# Reading a nanobody interface on an HPr domain

The surface this nanobody covers on the HPr domain-containing protein from Collinsella is mostly helical. It places an arginine and an aspartate beside a nonpolar patch, with an acidic loop along one edge.

Target sequence: MIKFQHLIEAEEGLHARPVADVAYTLNKCSSDVQITFNGKTASGRDLMEMLGLNANKGDLIDVLIVGGNEEETKEALLKVLP

Starting nanobody (VHH): DVQLVESGGGLVQPGGSLRLSCAYSGSTNSNIVMDWYRQAPGKERELVAGILHIPGLGADSTNYADSVKGRFTISRDSAKNTVYLQMNSLKPEDTAVYYCNALFFTSTVKDDYWGQGTQVTVSS

Computed backbone of the complex, before any changes:
Amino acid sequence: MIKFQHLIEAEEGLHARPVADVAYTLNKCSSDVQITFNGKTASGRDLMEMLGLNANKGDLIDVLIVGGNEEETKEALLKVLP
Amino acid sequence: DVQLVESGGGLVQPGGSLRLSCAYSGSTNSNIVMDWYRQAPGKERELVAGILHIPGLGADSTNYADSVKGRFTISRDSAKNTVYLQMNSLKPEDTAVYYCNALFFTSTVKDDYWGQGTQVTVSS
């Protein structure tokens, strides 16, 4: 498994277009991805769960990648994380 | 094909208000992100506000650039396929061409569309 923290730098945070991009990307990947913020956990494939995190510019999110081609998933995910 | 039509731009004095509209035609079954961007002369295009709608869910998700929080409000009329940007307390710094952007998506499709832009000028 791969664990890392990501600092949200995009003005729109983990909302709207970034959430769409993340879910679209992860649906093409073999790994399960979980994103945690403020004690809430969301699947990286679930738009509603990610929106519910309410993560904004300047927030640190925790990312967990499990199974499949984990390094390839991380590389793809880092291209679309806000 | 999807078309986006912006309207509501114009000339307004500082402190004034404008309401921009973005109407779209076409697909109805996709998740929709509607964003407003703006571009002032000599500057890069920047995000102003966005709204996400997922069919069958009750609440839309919105986000705003820090420079417009508390002054601008994005909203959506589900019956008219139209997104609005209510702009209050306008400043000369808000002068720009405002563009509507729509992303229609499912788990397998992403279609991105841009409007032609509407000019907003804030000047005394």

Everything said here about binding, structures and outcomes alike, is computed rather than measured. Numbering runs sequentially along each chain, not by an antibody scheme.

At the start, target R17 forms salt bridges with binder D35 and D112 and a hydrogen bond with binder N101. The binder's CDR2 loop lies against target A16, L47, M48 and L51, while F105 in CDR3 covers target A20 and L47. Each variant is built on, and compared with, the best design so far, called the template.

## CDR3 along the target helix

Mutant K110R is predicted to preserve binding at about the same level, so the template stays. The CDR3 lysine pairs with target D21 and rests against Y24. Arginine does both too, but its positive charge also comes near target R17.

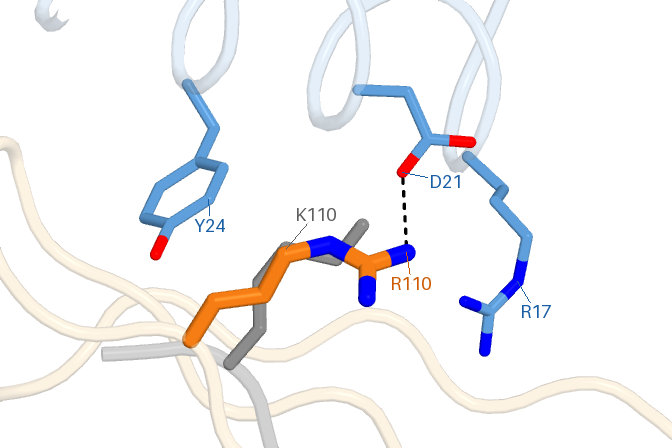
Binder K110R beside target R17, D21 and Y24, with the old side chain gray, the new one orange and target residues blue. Here and below, any dashes link polar atoms that lie close in one sampled model; a bond that most other predictions lack is treated as absent in the text.

T28I/K110R is flagged as possibly neutral for predicted affinity, and is not kept. Binder T28, in CDR1, has no lasting contact with the target. The variant cannot be placed reliably, so what either new side chain does is uncertain.

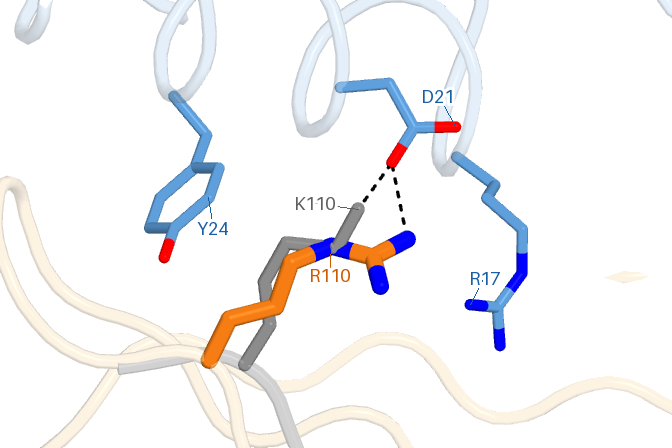
The K110R substitution of T28I/K110R, with target R17, D21 and Y24.

Predicted affinity after S107R stands roughly level with that of the template, which is retained. The CDR3 serine only grazes target Y24 and N27. Arginine could reach farther, but the modelled complex is too uncertain to show whether it does.

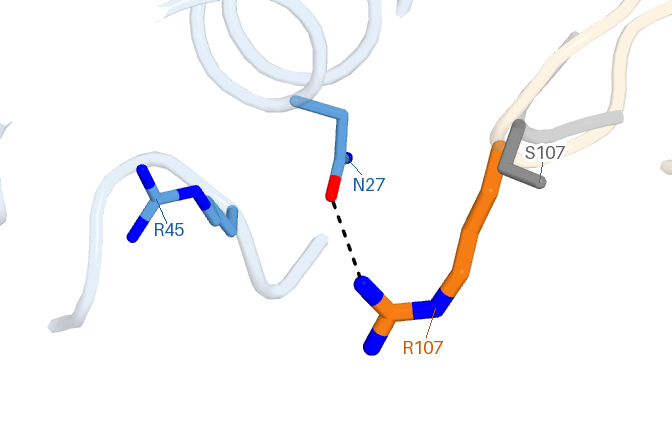
Binder S107R with target N27 and R45.

Mutant D35E/S107R/V109T/K110R shows enhanced binding in the prediction and becomes the template. In CDR1, E35 keeps the salt bridge to target R17, although it nears the likewise negative target E12. Binder R107 now lies against target N27 and hydrogen-bonds to it, T109 brushes Y24 as valine did, and R110 holds D21 and Y24 while approaching R17. Neither arginine helped alone, so the gain may come from E35, T109 or the combination.

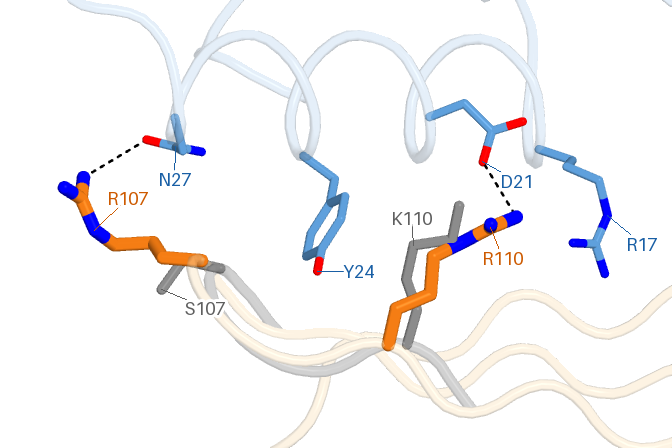
Binder K110R and S107R with target R17, D21, Y24 and N27.

## CDR2 and the nonpolar patch

L57V is flagged for a possible gain in predicted affinity and is carried forward. Both leucine and valine at this CDR2 position lean on target M48. The shorter, branched side chain may suit the loop better, but the unchanged contact does not explain the gain.

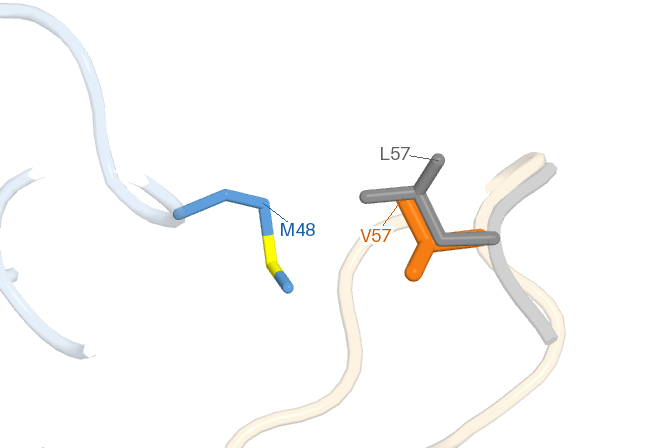
Binder L57V beside target M48.

Modelled affinity after L52I stands far below that of the template, which keeps its leucine. Binder L52 nestles against target A16 and L51, whereas the isoleucine variant has no dependable placement. The two side chains are equal in size but branch differently, suggesting that shape matters in this template's surroundings.

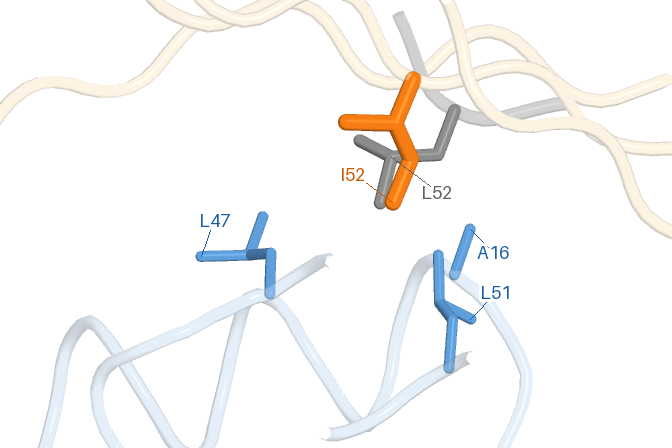
Binder L52I with target A16, L47 and L51.

Mutant L52A/V57L has sharply diminished predicted binding and is dropped. Alanine removes most of the side chain that met target A16 and L51, and V57L undoes the earlier favorable substitution beside target M48. Both could contribute, though no trustworthy complex emerges to show how.

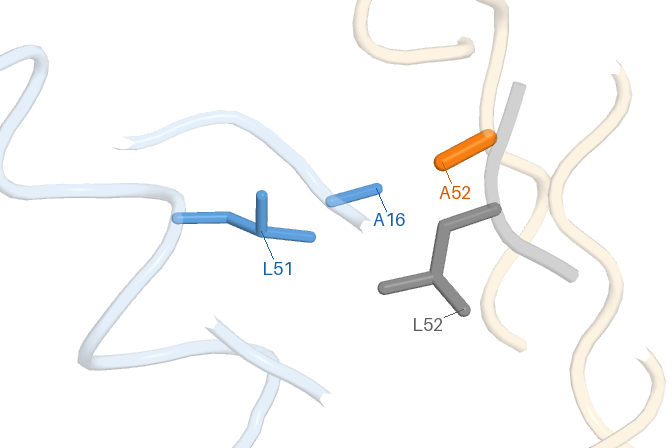
Binder L52A with target A16 and L51.

L52F/D112W is flagged for a possible large loss of predicted affinity, leaving the template unchanged. Phenylalanine adds bulk where leucine met target A16 and L51, and tryptophan removes the CDR3 charge paired with target R17. Crowding and a missing salt bridge are plausible causes, but the variant's position on the target is unresolved.

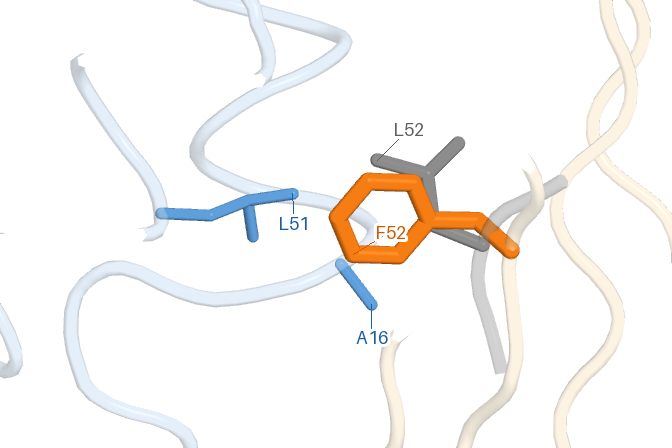
Binder L52F, overlaid on the earlier design's pose, with target A16 and L51.

## Around target R17, A20 and Y24

Computed affinity after D112E stands above that of the template, and the substitution is adopted. The salt bridge to target R17 persists, while binder L103 loses its close contact with that arginine. Glutamate carries the same charge on a side chain one methylene longer, which may allow a more comfortable pairing.

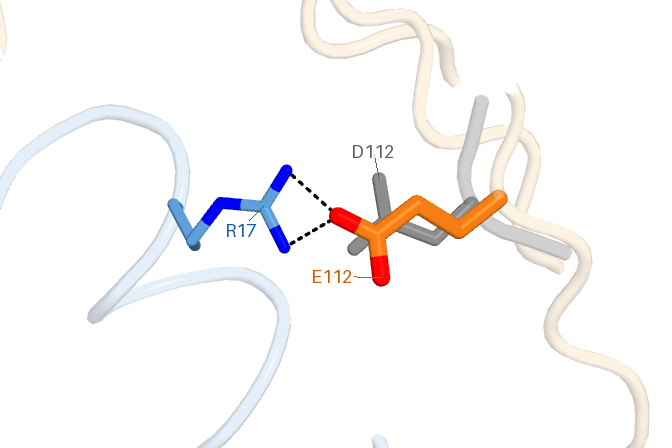
Binder D112E beside target R17.

Mutant E35D/N101R/L103I/F105W is predicted to bind far more weakly and is set aside. In the template, binder E35 and N101 engage target R17, L103 skims R17, A20 and D21, and F105 covers A20 and L47. N101R may set one positive charge against another, and tryptophan may be too bulky. Without a reliable structure, or separate substitutions, the causes cannot be untangled.

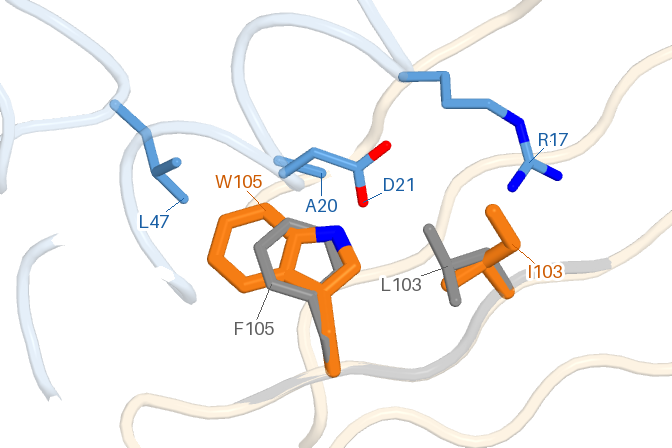
Binder F105W and L103I, overlaid on the earlier design's pose, with target R17, A20, D21 and L47.

F105W/T109L raises a flag for a possible steep drop in modelled affinity and is not kept. It enlarges both the ring lying on target A20 and L47 and the residue that brushes Y24. This stretch of CDR3 may have little spare room, although the new contacts cannot be established.

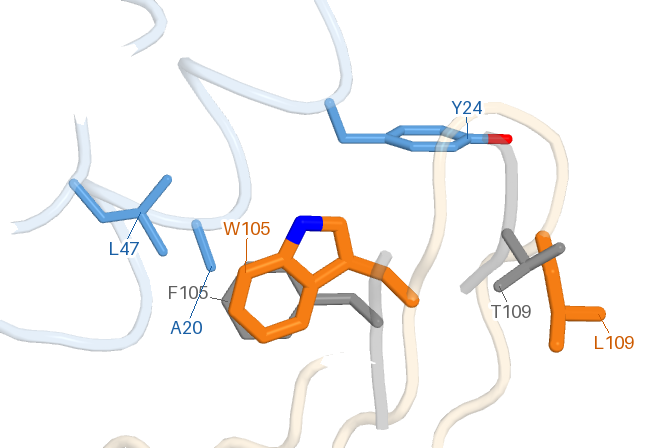
Binder F105W and T109L with target A20, Y24 and L47.

Expected affinity after R107S/T109P falls far below that of the template, which stays. Serine gives up the long side chain that lay against target N27, and proline restricts the binder's backbone near target Y24. Either might unsettle CDR3, but the prediction offers no firm arrangement to inspect.

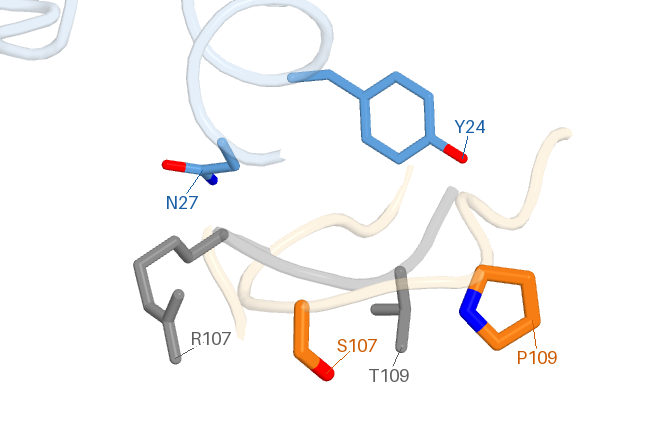
Binder R107S and T109P with target Y24 and N27.

## Within CDR1 and CDR2

Mutant G56S/G58N has enhanced predicted binding and takes over as the template. Neither CDR2 position touches the target steadily, before or after. Elsewhere, binder A59 settles onto target M48, L103 regains target R17, and framework D66 loses a backbone hydrogen bond to target E11. Glycine is unusually flexible, so replacing it may steady the loop in a useful shape.

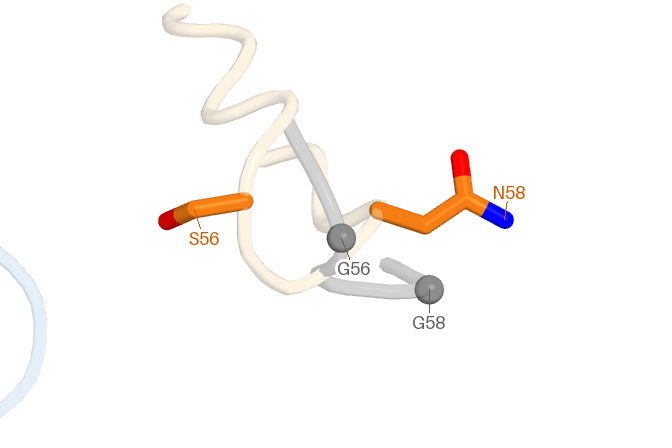
Binder G56S and G58N, with no target residue near enough to draw.

M34V/L52I is flagged for a possible rise in computed affinity, and both substitutions are carried forward. Binder position 34, in CDR1, makes no steady target contact as either residue, and I52 meets target A16 and L51 as leucine did. Framework N63 gains a hydrogen bond to target E12, while L103 again loosens from target R17.

Recall that L52I alone fared very poorly. M34V may reshape the binder to accommodate isoleucine, but the template has also acquired D112E and G56S/G58N since then. A substitution's effect depends on its background.

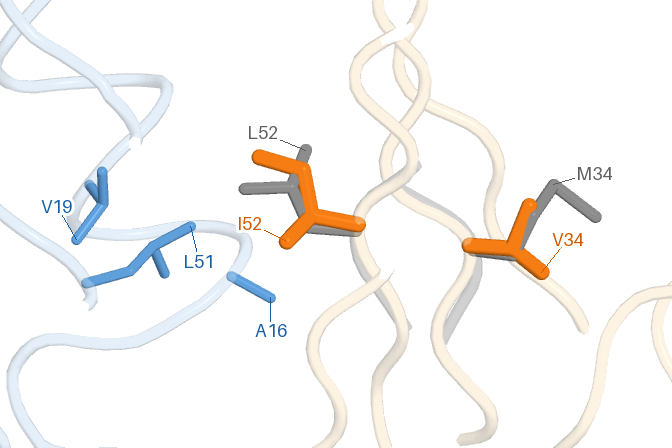
Binder L52I and M34V with target A16, V19 and L51.

## Across the helical face

Predicted affinity after I52F/F105E stands far below that of the template, and the pair is discarded. Binder F52 keeps target A16 and L51 and extends to V19, A20 and L47. Binder E105 touches target A20 and Y24, leaves L47, and brings negative charge near D21. Binder L103 returns to target R17 and T108 gains a backbone hydrogen bond with Y24, but N63 loses its bond to E12. Repulsion or crowding may outweigh the added contact.

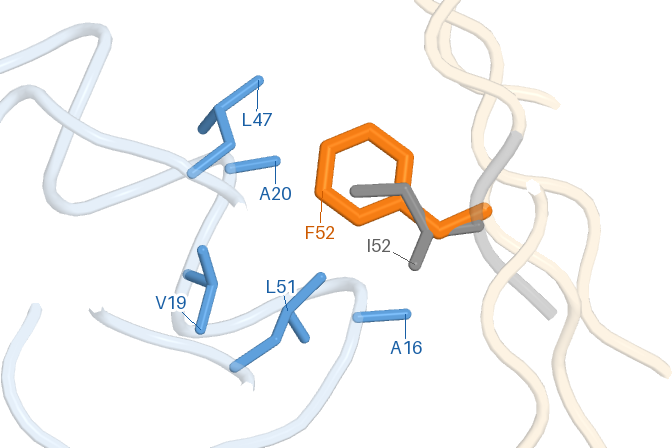
Binder I52F with target A16, V19, A20, L47 and L51.

Mutant E35Y/F105Y shows greatly diminished binding in the model, so the template holds. Binder Y35 lies against target E12, A16 and R17, exchanging the salt bridge for a hydrogen bond to R17's backbone. Binder Y105 keeps target A20 but shifts from L47 to Y24 and D21, hydrogen-bonding to the latter. Binder L103 regains R17, N63 loses its bond to target E12, and D66 moves clear of target E11. The new hydrogen bonds may not repay the lost charge pairing and nonpolar contact.

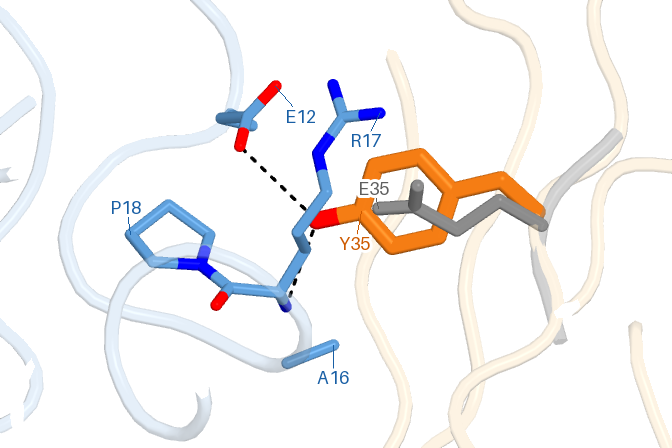
Binder E35Y with target E12, A16, R17 and P18.

V33L/R107Q/T108A/E112Q is flagged for a possible large loss of predicted affinity and is not adopted. Binder L33 still meets target A16 and R17, Q107 still meets N27, and A108 grazes Y24 as threonine did. Neutral Q112, however, offers target R17 only a hydrogen bond. Binder I52 and V57 also lose target L51 and M48 respectively, while E35 leaves the vicinity of target E12. The missing salt bridge and looser CDR2 packing are both likely contributors.

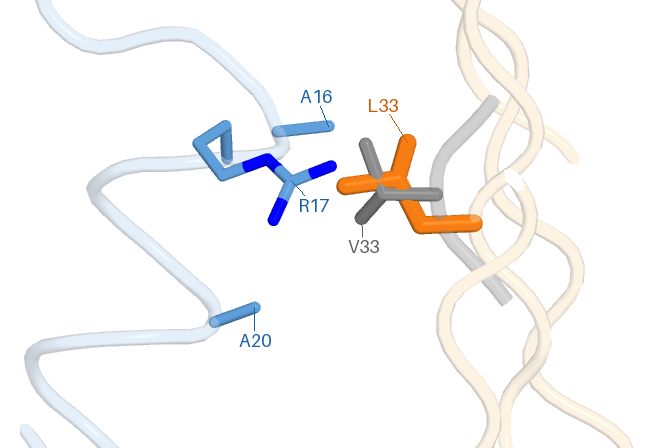
Binder V33L with target A16, R17 and A20.

Modelled affinity after I52L/R110L stands far below that of the template, which remains in place. Leucine at binder position 110 cannot pair with target D21 as arginine did. Leucine at 52 served earlier templates against target A16 and L51, but may fit less well alongside V34. The complex is too uncertain to distinguish these explanations.

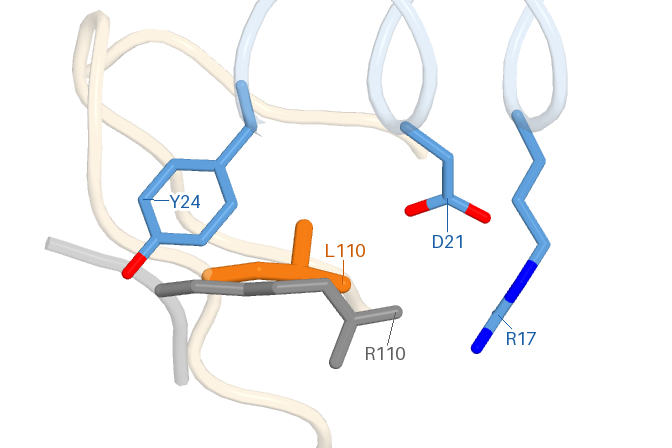
Binder R110L, overlaid on the earlier design's pose, with target R17, D21 and Y24.

## The interface as a whole

The best design is M34V/D35E/L52I/G56S/L57V/G58N/S107R/V109T/K110R/D112E. It is predicted to bind far better than the starting nanobody, with a confidently modelled interface.

Final sequence: DVQLVESGGGLVQPGGSLRLSCAYSGSTNSNIVVEWYRQAPGKERELVAGIIHIPSVNADSTNYADSVKGRFTISRDSAKNTVYLQMNSLKPEDTAVYYCNALFFTRTTRDEYWGQGTQVTVSS

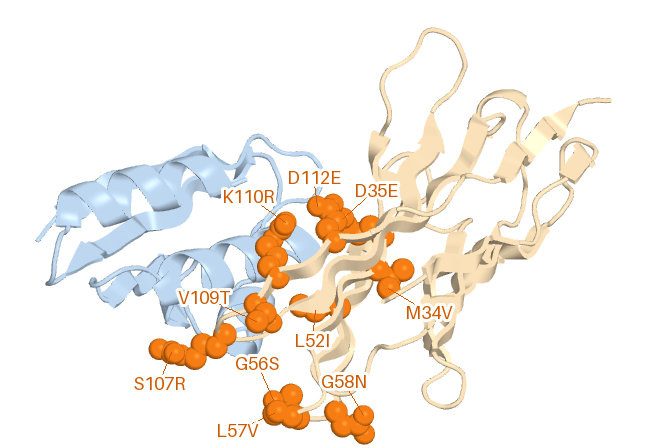
The final complex, with the target pale blue, the binder pale orange and side chains that differ from the start as orange spheres.

The predictions favor a binder that surrounds target R17 with acidic side chains, here E35 and E112, supported by a hydrogen bond from N101 and packing from V33. Farther along the helix, they favor a positive residue at binder position 110 for target D21 and Y24, with R107 reaching target N27.

On the nonpolar patch, they favor phenylalanine at binder position 105 and aliphatic side chains in CDR2: leucine or isoleucine at 52, depending on background, with I54 and V57 against target M48. Serine and asparagine together are preferred to the glycines at 56 and 58, despite lacking steady target contact.

The variants to avoid, by these predictions, remove the binder's charged partners for target R17 or D21, replace F105 with a larger or more polar residue, or put a tiny or aromatic side chain at 52. Those substitutions all came in combinations, so each warning is an inference. Added contact alone is not enough: the predictions favor matched charges and nonpolar side chains that fit.